# Fitting a minibinder to a CheY-like receiver domain

How does a small protein grip a surface that is greasy in one spot and charged in the next? The site on this CheY-like receiver domain from Paracoccus chinensis sets exposed aromatic rings beside basic side chains, acidic ones and stretches of open backbone. A partner has to cover the rings while satisfying polar groups that would otherwise be content in water.

The target sequence: MTANPPLAALKGCRVLVVEDEFFQAKDLARALSEAGAVPVGPVPSFRDAVEALDRNDVIDAAVLDINLRGQMAYEVADVLASRGIPFLFATGYDPELLPEAHRDRPIYEKPFRMDYLLAGVASLCAQSAAKA

The starting binder, 80 residues long: SELKEYLKKNPDFQEQVNEILWEALDIFRRRKAGGENPFIYNPDLSEEELLEMLLLMIERGKEQGMSDEQIVYALRRFLQ

Folding the sequences together gives this model.
């Protein structure tokens, strides 16, 4: 049985949040901050996400929503993958419709429990710390 | 919250509020990064305090019988 990484991995972990629904974005950022992480953004679009990636020296992990057509999240996902930043999807979108390149990423379907999402993000943060 | 439930039932209003809140945050972040305080009345205003103010404006407008359109107009004028 694989144990979840301790939530302590969230402490100081810089997490980009990409979500176009304002209250959902703020709720996620608040939960991350309360758990000791450093939310980056949140931002509502691909353009804002790339700008955040360019303006921040360090981003350790990302949480992405997918819009109805999925194109925004796929473009951000490609950039994150190219930069070696681990990420997960937090979405109402059908996982079977994800491109094959991103189908092995962790997916949290809305409505999700925040504590499960935070454990998923802690795992990403641990991955990022191990790469240093 | 009662506001979040109202927004769910009123999708046109929800969409406009969503756009306004993102616009307010963008203005705040760009002006804060440039060393300017976007709101002269409270130079120490935090991002969270700005958002609480905007949400309060919406709630107070509803309590006073303002229409969704009147609330949107007031919010947009505030951001100028």
């Amino acid at each position: 049985m694989t144990a979840n990484p301790p939530l302590a991995a969230l402490k100081g972990c810089r997490v980009l949040v990409v979500e176009d629904e304002f209250f959902q974005a703020k709720d996620l950022a608040r939960a991350l901050s309360e758990a000791g992480a450093v939310p980056v953004g949140p931002v509502p679009s691909f353009r804002d996400a790339v700008e955040a990636l360019d303006r921040n020296d360090v981003i350790d992990a990302a949480v992405l929503d997918i819009n109805l057509r999925g194109q925004m999240a796929y473009e951000v996902a490609d950039v994150l993958a190219s930069r070696g930043i681990p990420f997960l999807f937090a979405t109402g979108y059908d996982p079977e419709l994800l491109p094959e390149a991103h189908r092995d990423r962790p997916i949290y379907e809305k409505p999700f429990r925040m504590d499960y999402l935070l454990a998923g993000v802690a795992s990403l943060c641990a991955q990022s710390a191990a790469k240093a | 919250s009662e506001l979040k439930e109202y927004l769910k039932k009123n999708p046109d209003f929800q969409e406009q509020v969503n756009e306004i809140l993102w616009e307010a945050l963008d203005i705040f972040r760009r002006r804060k990064a440039g060393g300017e305080n976007p709101f002269i009345y409270n130079p120490d205003l935090s991002e969270e305090e700005l958002l609480e103010m905007l949400l309060l404006m919406i709630e107070r407008g509803k309590e006073q019988g303002m229409s969704d359109e009147q609330i949107v107009y007031a919010l947009r004028r505030f951001l100028q």

Every structure and effect described here comes from computational prediction, not from measurement.

At the start, the binder's second helix lays L21 against target F22 and F23, and W22 against target F22, A25 and P42 through P44. Its third helix faces target K26 and R30. Each mutant carries one edit and is compared with the incumbent, the best design so far.

## The binder's loop and second helix

What does F39Y do in the loop after the binder's second helix? Predicted binding is about the same. F39 has no steady contact, whereas Y39, in a shifted pose, packs against target V43, E51, A52 and R55 and hydrogen bonds to target E51 and the G41 backbone. The extra contacts bring no net gain, and the starting design remains the incumbent.

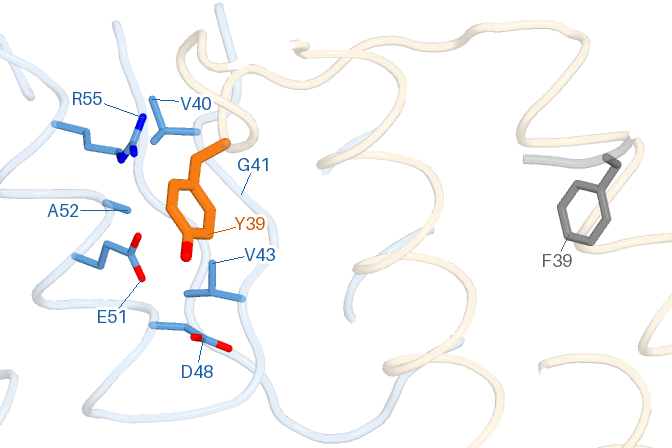
F39Y near target G41, V43, E51 and R55, with the old binder laid onto the new pose, the old side chain gray, the new one orange and target residues blue. Only one of the repeated predictions is pictured each time, with dashes for its possible hydrogen bonds; the text counts only contacts that most of the models share.

How does L21A fare in the second helix? The mutant is expected to be a weaker binder. Leucine spans target F22 and F23, but alanine reaches only F22. Binder V17 picks up F23 while binder K4 lets go of it, and a methyl group probably leaves too much of the rings uncovered. Leucine stays.

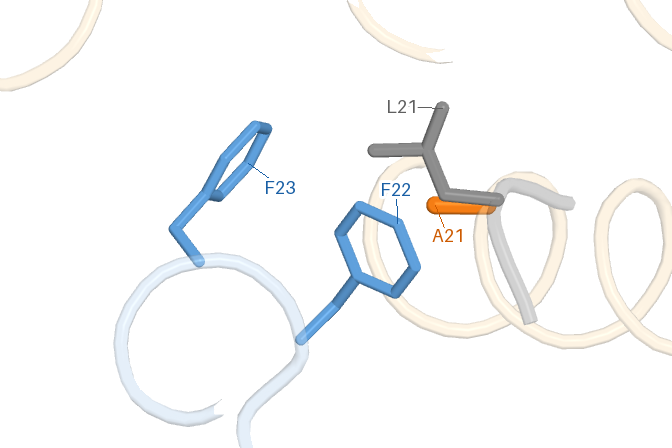
L21A beside target F22 and F23.

What about R29Y, two turns along the helix? Predicted binding is weaker. Arginine packs on target G41 and hydrogen bonds to the backbone of G41 and P42, while tyrosine finds no steady partner. The pose shifts and the binder's loop gains contacts, but these apparently cannot replace the arginine, which is kept.

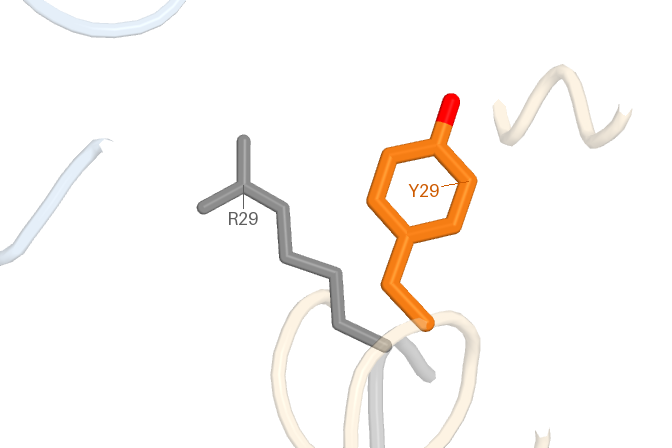
R29Y, with the old binder laid onto the new pose and no target residue close enough to draw.

What happens with L21K? The mutant is expected to be a far weaker binder and is dropped. Where leucine rested on target F22 and F23, there is no longer a reliable pose to inspect. A plausible reason is the cost of taking a charged amine out of water and pressing it into a hydrophobic patch.

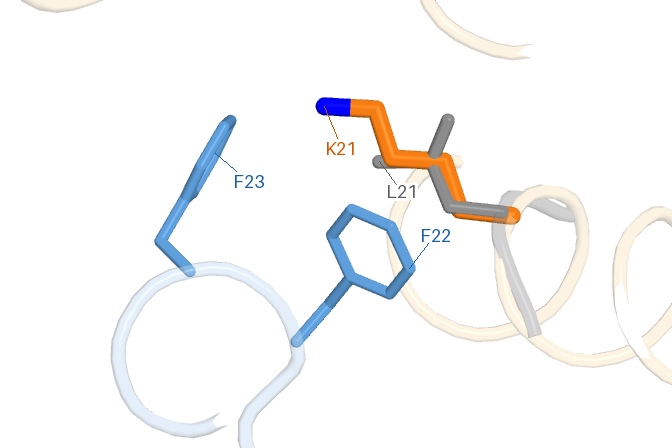
L21K with target F22 and F23.

## The third helix and the loop before it

How does the binder's third helix take L51E? Predicted binding is stronger, and this mutant becomes the incumbent. Leucine packs on target F22 and K26; glutamate retains only F22. Salt bridges from binder K4 to target D27 and from binder E48 to target R30 also disappear, so the contacts alone do not explain the gain. A negative charge may simply suit the neighborhood of target K26 and R30.

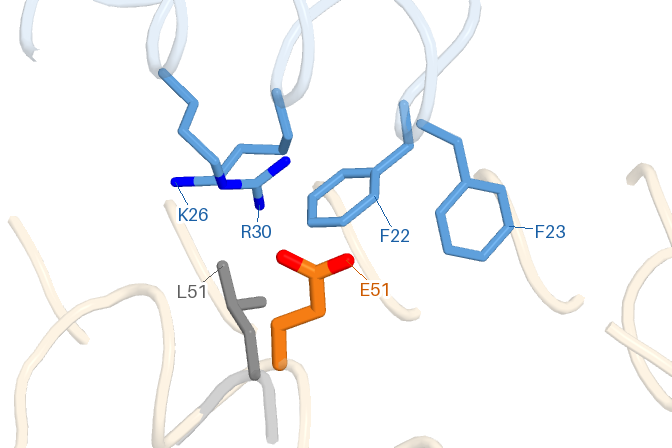
L51E among target F22, F23, K26 and R30.

Does P38Y, in the binder's loop, make a difference? Predicted binding hardly moves. Neither the proline nor the tyrosine holds a steady contact with the target, so the new ring seems to have nothing to work with. The edit is left behind.

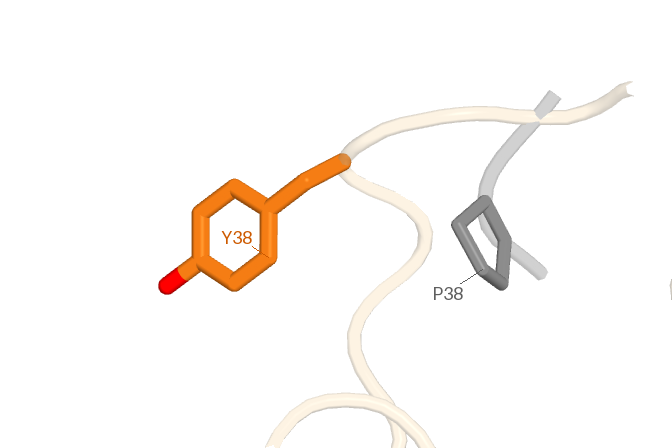
P38Y, with the old binder laid onto the new pose and no target residue within drawing range.

And I40E, further along that loop? The mutant is expected to bind about as well as the incumbent, which stays. Swapping a hydrophobic side chain for an acid is chemically drastic, but neither engages the target here. The salt bridge from binder K4 to target D27 returns without evident benefit.

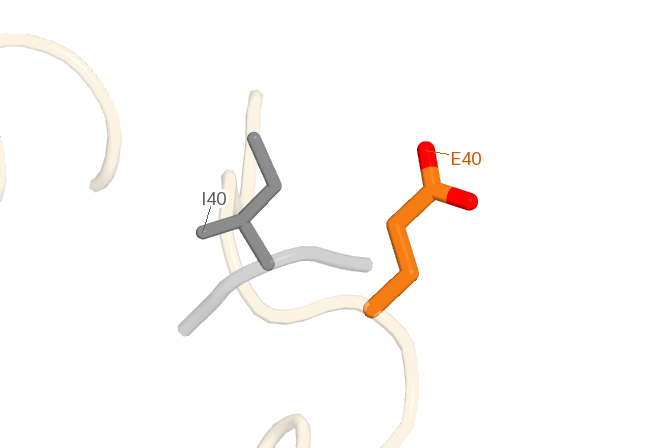
I40E, with the old binder laid onto the new pose and no target residue near enough to show.

## The second helix and the target's backbone

Can R29K stand in for the binder's arginine? Predicted binding is weaker, so arginine remains. Lysine preserves the charge, yet it only grazes target G41, and the hydrogen bonds to the G41 and P42 backbone are gone. Together with the tyrosine result, this suggests the site wants the guanidinium group, whose spread of donors can reach more than one carbonyl.

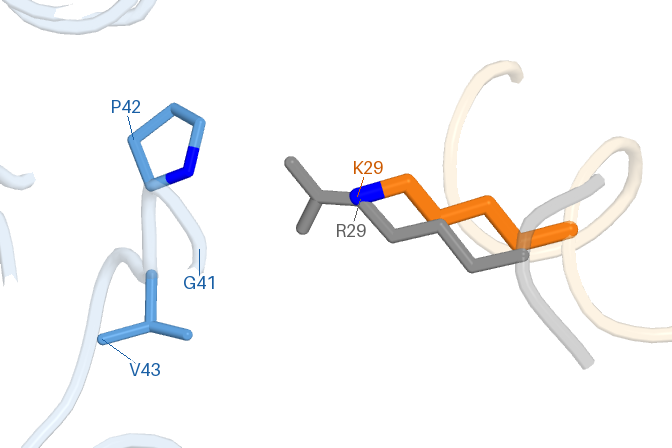
R29K beside target G41, P42 and V43.

What comes of N18D, earlier in the same helix? The mutant is expected to be a weaker binder and is not kept. Asparagine hydrogen bonds to the backbone of target D20 and F22; aspartate merely brushes D20 through F23. It has a similar shape but no side-chain donor, and its charge is probably unwelcome beside target D20 and E21. A new salt bridge from binder E51 to target K26 does not make up the loss.

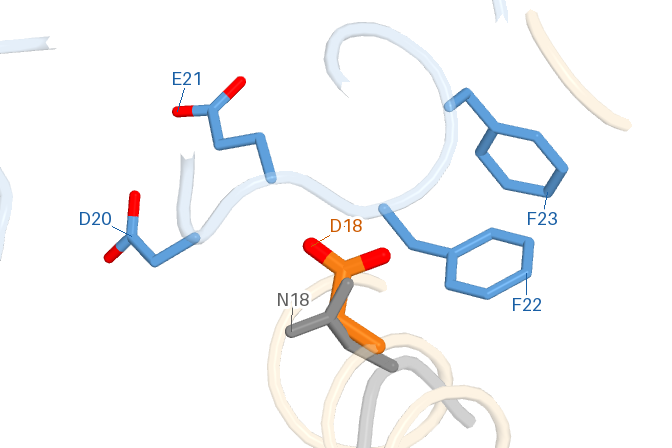
N18D facing target D20, E21, F22 and F23.

Where does L21D leave the binder? Predicted binding is far weaker, and leucine stays. Its packing on target F22 and F23 gives way to a complex that cannot be placed with confidence. With lysine and aspartate behaving alike, the trouble is likely a charge of either sign against these rings.

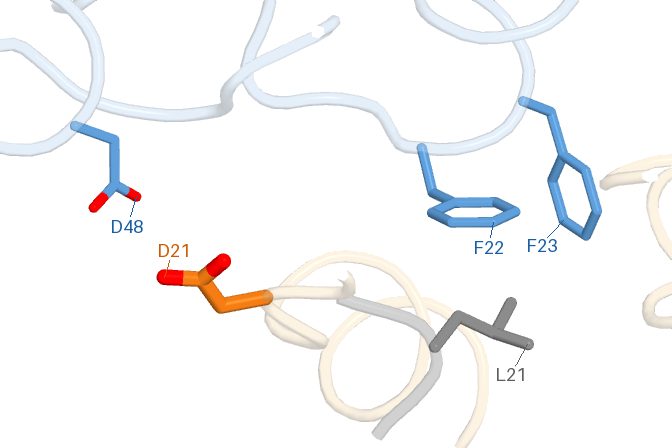
L21D with target F22, F23 and D48, the mutant laid onto the earlier design's pose.

## Around the target's F22 and K26

What does E51D change in the binder's third helix? Predicted binding is essentially level with the incumbent's, so glutamate is retained. Aspartate keeps the packing on target F22 and adds a salt bridge to K26, while the binder's loop gains contacts with target R55 and N56. Either length of acid appears to serve.

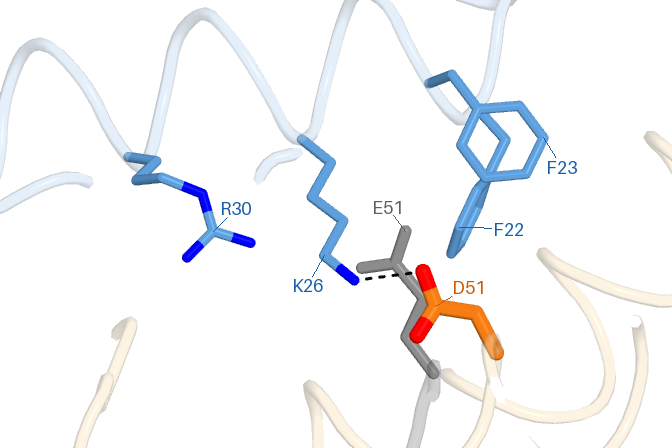
E51D among target F22, F23, K26 and R30.

What about E51K at the same binder position? This mutant is expected to be a far weaker binder and is discarded. Lysine packs on target F22 and K26, just as the original leucine did, and the salt bridges to target D27 and R30 reappear elsewhere. But it also brings a positive charge toward target K26 and R30. The order of acids first, leucine next and lysine last points to electrostatics.

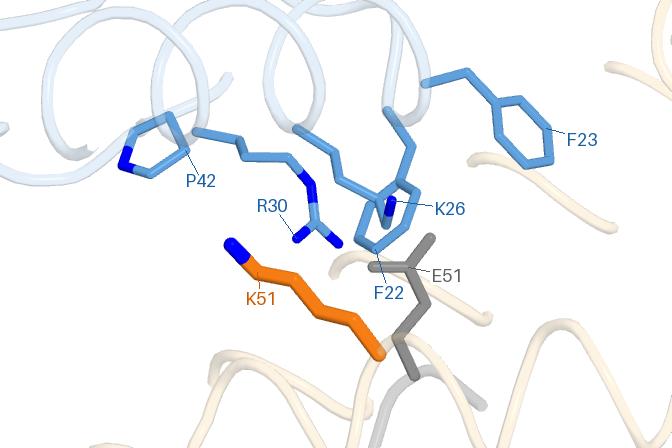
E51K with target F22, F23, K26, R30 and P42.

How does L21H play out in the second helix? Predicted binding is far weaker, and the incumbent stands. Histidine packs on both target F22 and F23, as leucine does, so lost contacts are not the explanation. Its flat, polar ring may fit poorly or bury nitrogens that lack hydrogen bond partners.

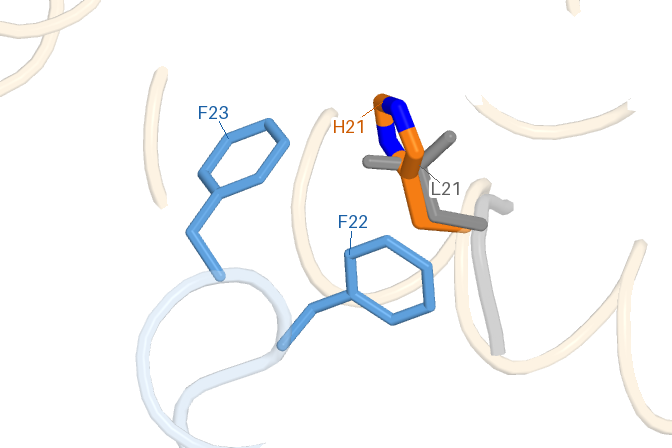
L21H against target F22 and F23.

## The edges of the interface

What does Q14P do in the binder's second helix? The mutant is expected to be a far weaker binder, so glutamine stays. It has only a glancing contact with target E21, and losing that seems too little to explain the drop. Proline lacks the backbone NH that a helix relies on, and may disturb the segment carrying binder N18, L21 and W22.

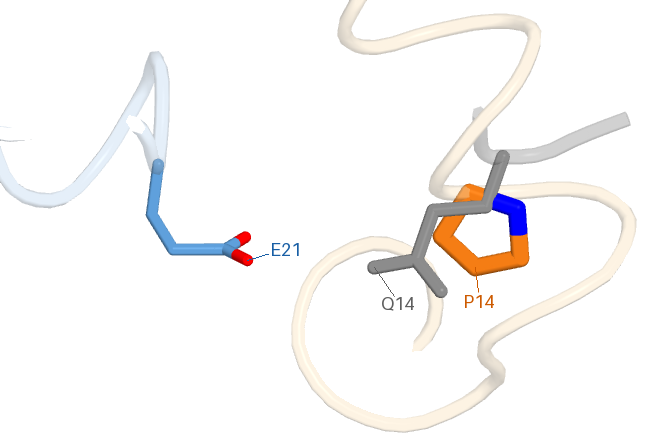
Q14P near target E21.

What follows from Q64R, in the binder's third helix? Predicted binding is stronger, making this the new incumbent. Neither glutamine nor arginine steadily touches the target, so the effect looks indirect. The pose shifts: binder R30 gains a salt bridge to target D48, and the backbone of binder G35 hydrogen bonds to target R55. However, binder E47 loses its salt bridge to target K26, and binder D26 approaches the like-charged target D48. Why the edit favors this arrangement is unclear.

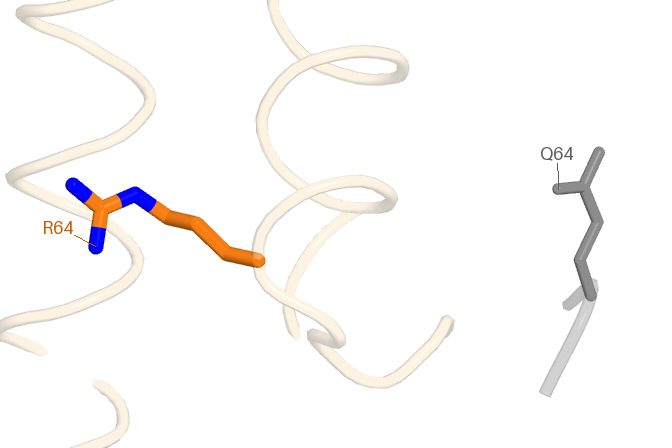
Q64R, with the old binder laid onto the new pose and no target residue close enough to appear.

How does F39Y fare on this background? Predicted binding is again about unchanged, and phenylalanine is kept. Binder F39 now already packs on target V43, D48, E51, A52 and R55 and pairs its backbone with G41. Tyrosine adds a hydrogen bond to target E51 but gives up packing on D48 and R55, and binder R30 loses its bridge to D48. The gains and losses may cancel.

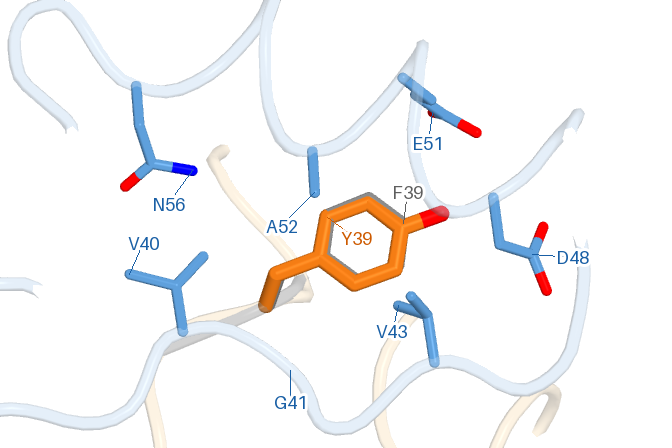
F39Y beside target G41, V43, D48, E51 and A52.

## The interface as a whole

The best design carries L51E + Q64R and is expected to be a far stronger binder than the start, with a confidently modelled interface.

Its sequence: SELKEYLKKNPDFQEQVNEILWEALDIFRRRKAGGENPFIYNPDLSEEELEEMLLLMIERGKERGMSDEQIVYALRRFLQ

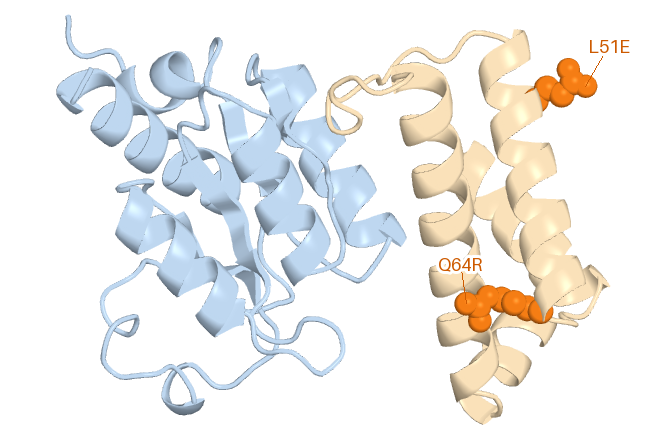
The final complex, with the target pale blue, the binder pale orange and the side chains that differ from the start as orange spheres.

The predictions favor a hydrophobic core flanked by well-matched polar groups. Target F22 and F23 want a nonpolar side chain large enough to span both, as leucine does at binder position 21. Binder W22 covers the neighboring surface, though no mutant tests it. The target's backbone is best served by asparagine at binder position 18, facing D20 and F22, and arginine at 29, facing G41 and P42.

Near target K26 and R30, the predictions favor an acid at binder position 51. Arginine at binder position 64 helps in this design without direct contact. The binder's loop accepts either phenylalanine or tyrosine at 39 and tolerates the edits tried at 38 and 40.

The things to avoid in the binder are a small, polar or charged residue at 21, a positive charge at 51, proline at 14, and lookalike replacements at 18 and 29 that give up the hydrogen bonds to the target's backbone.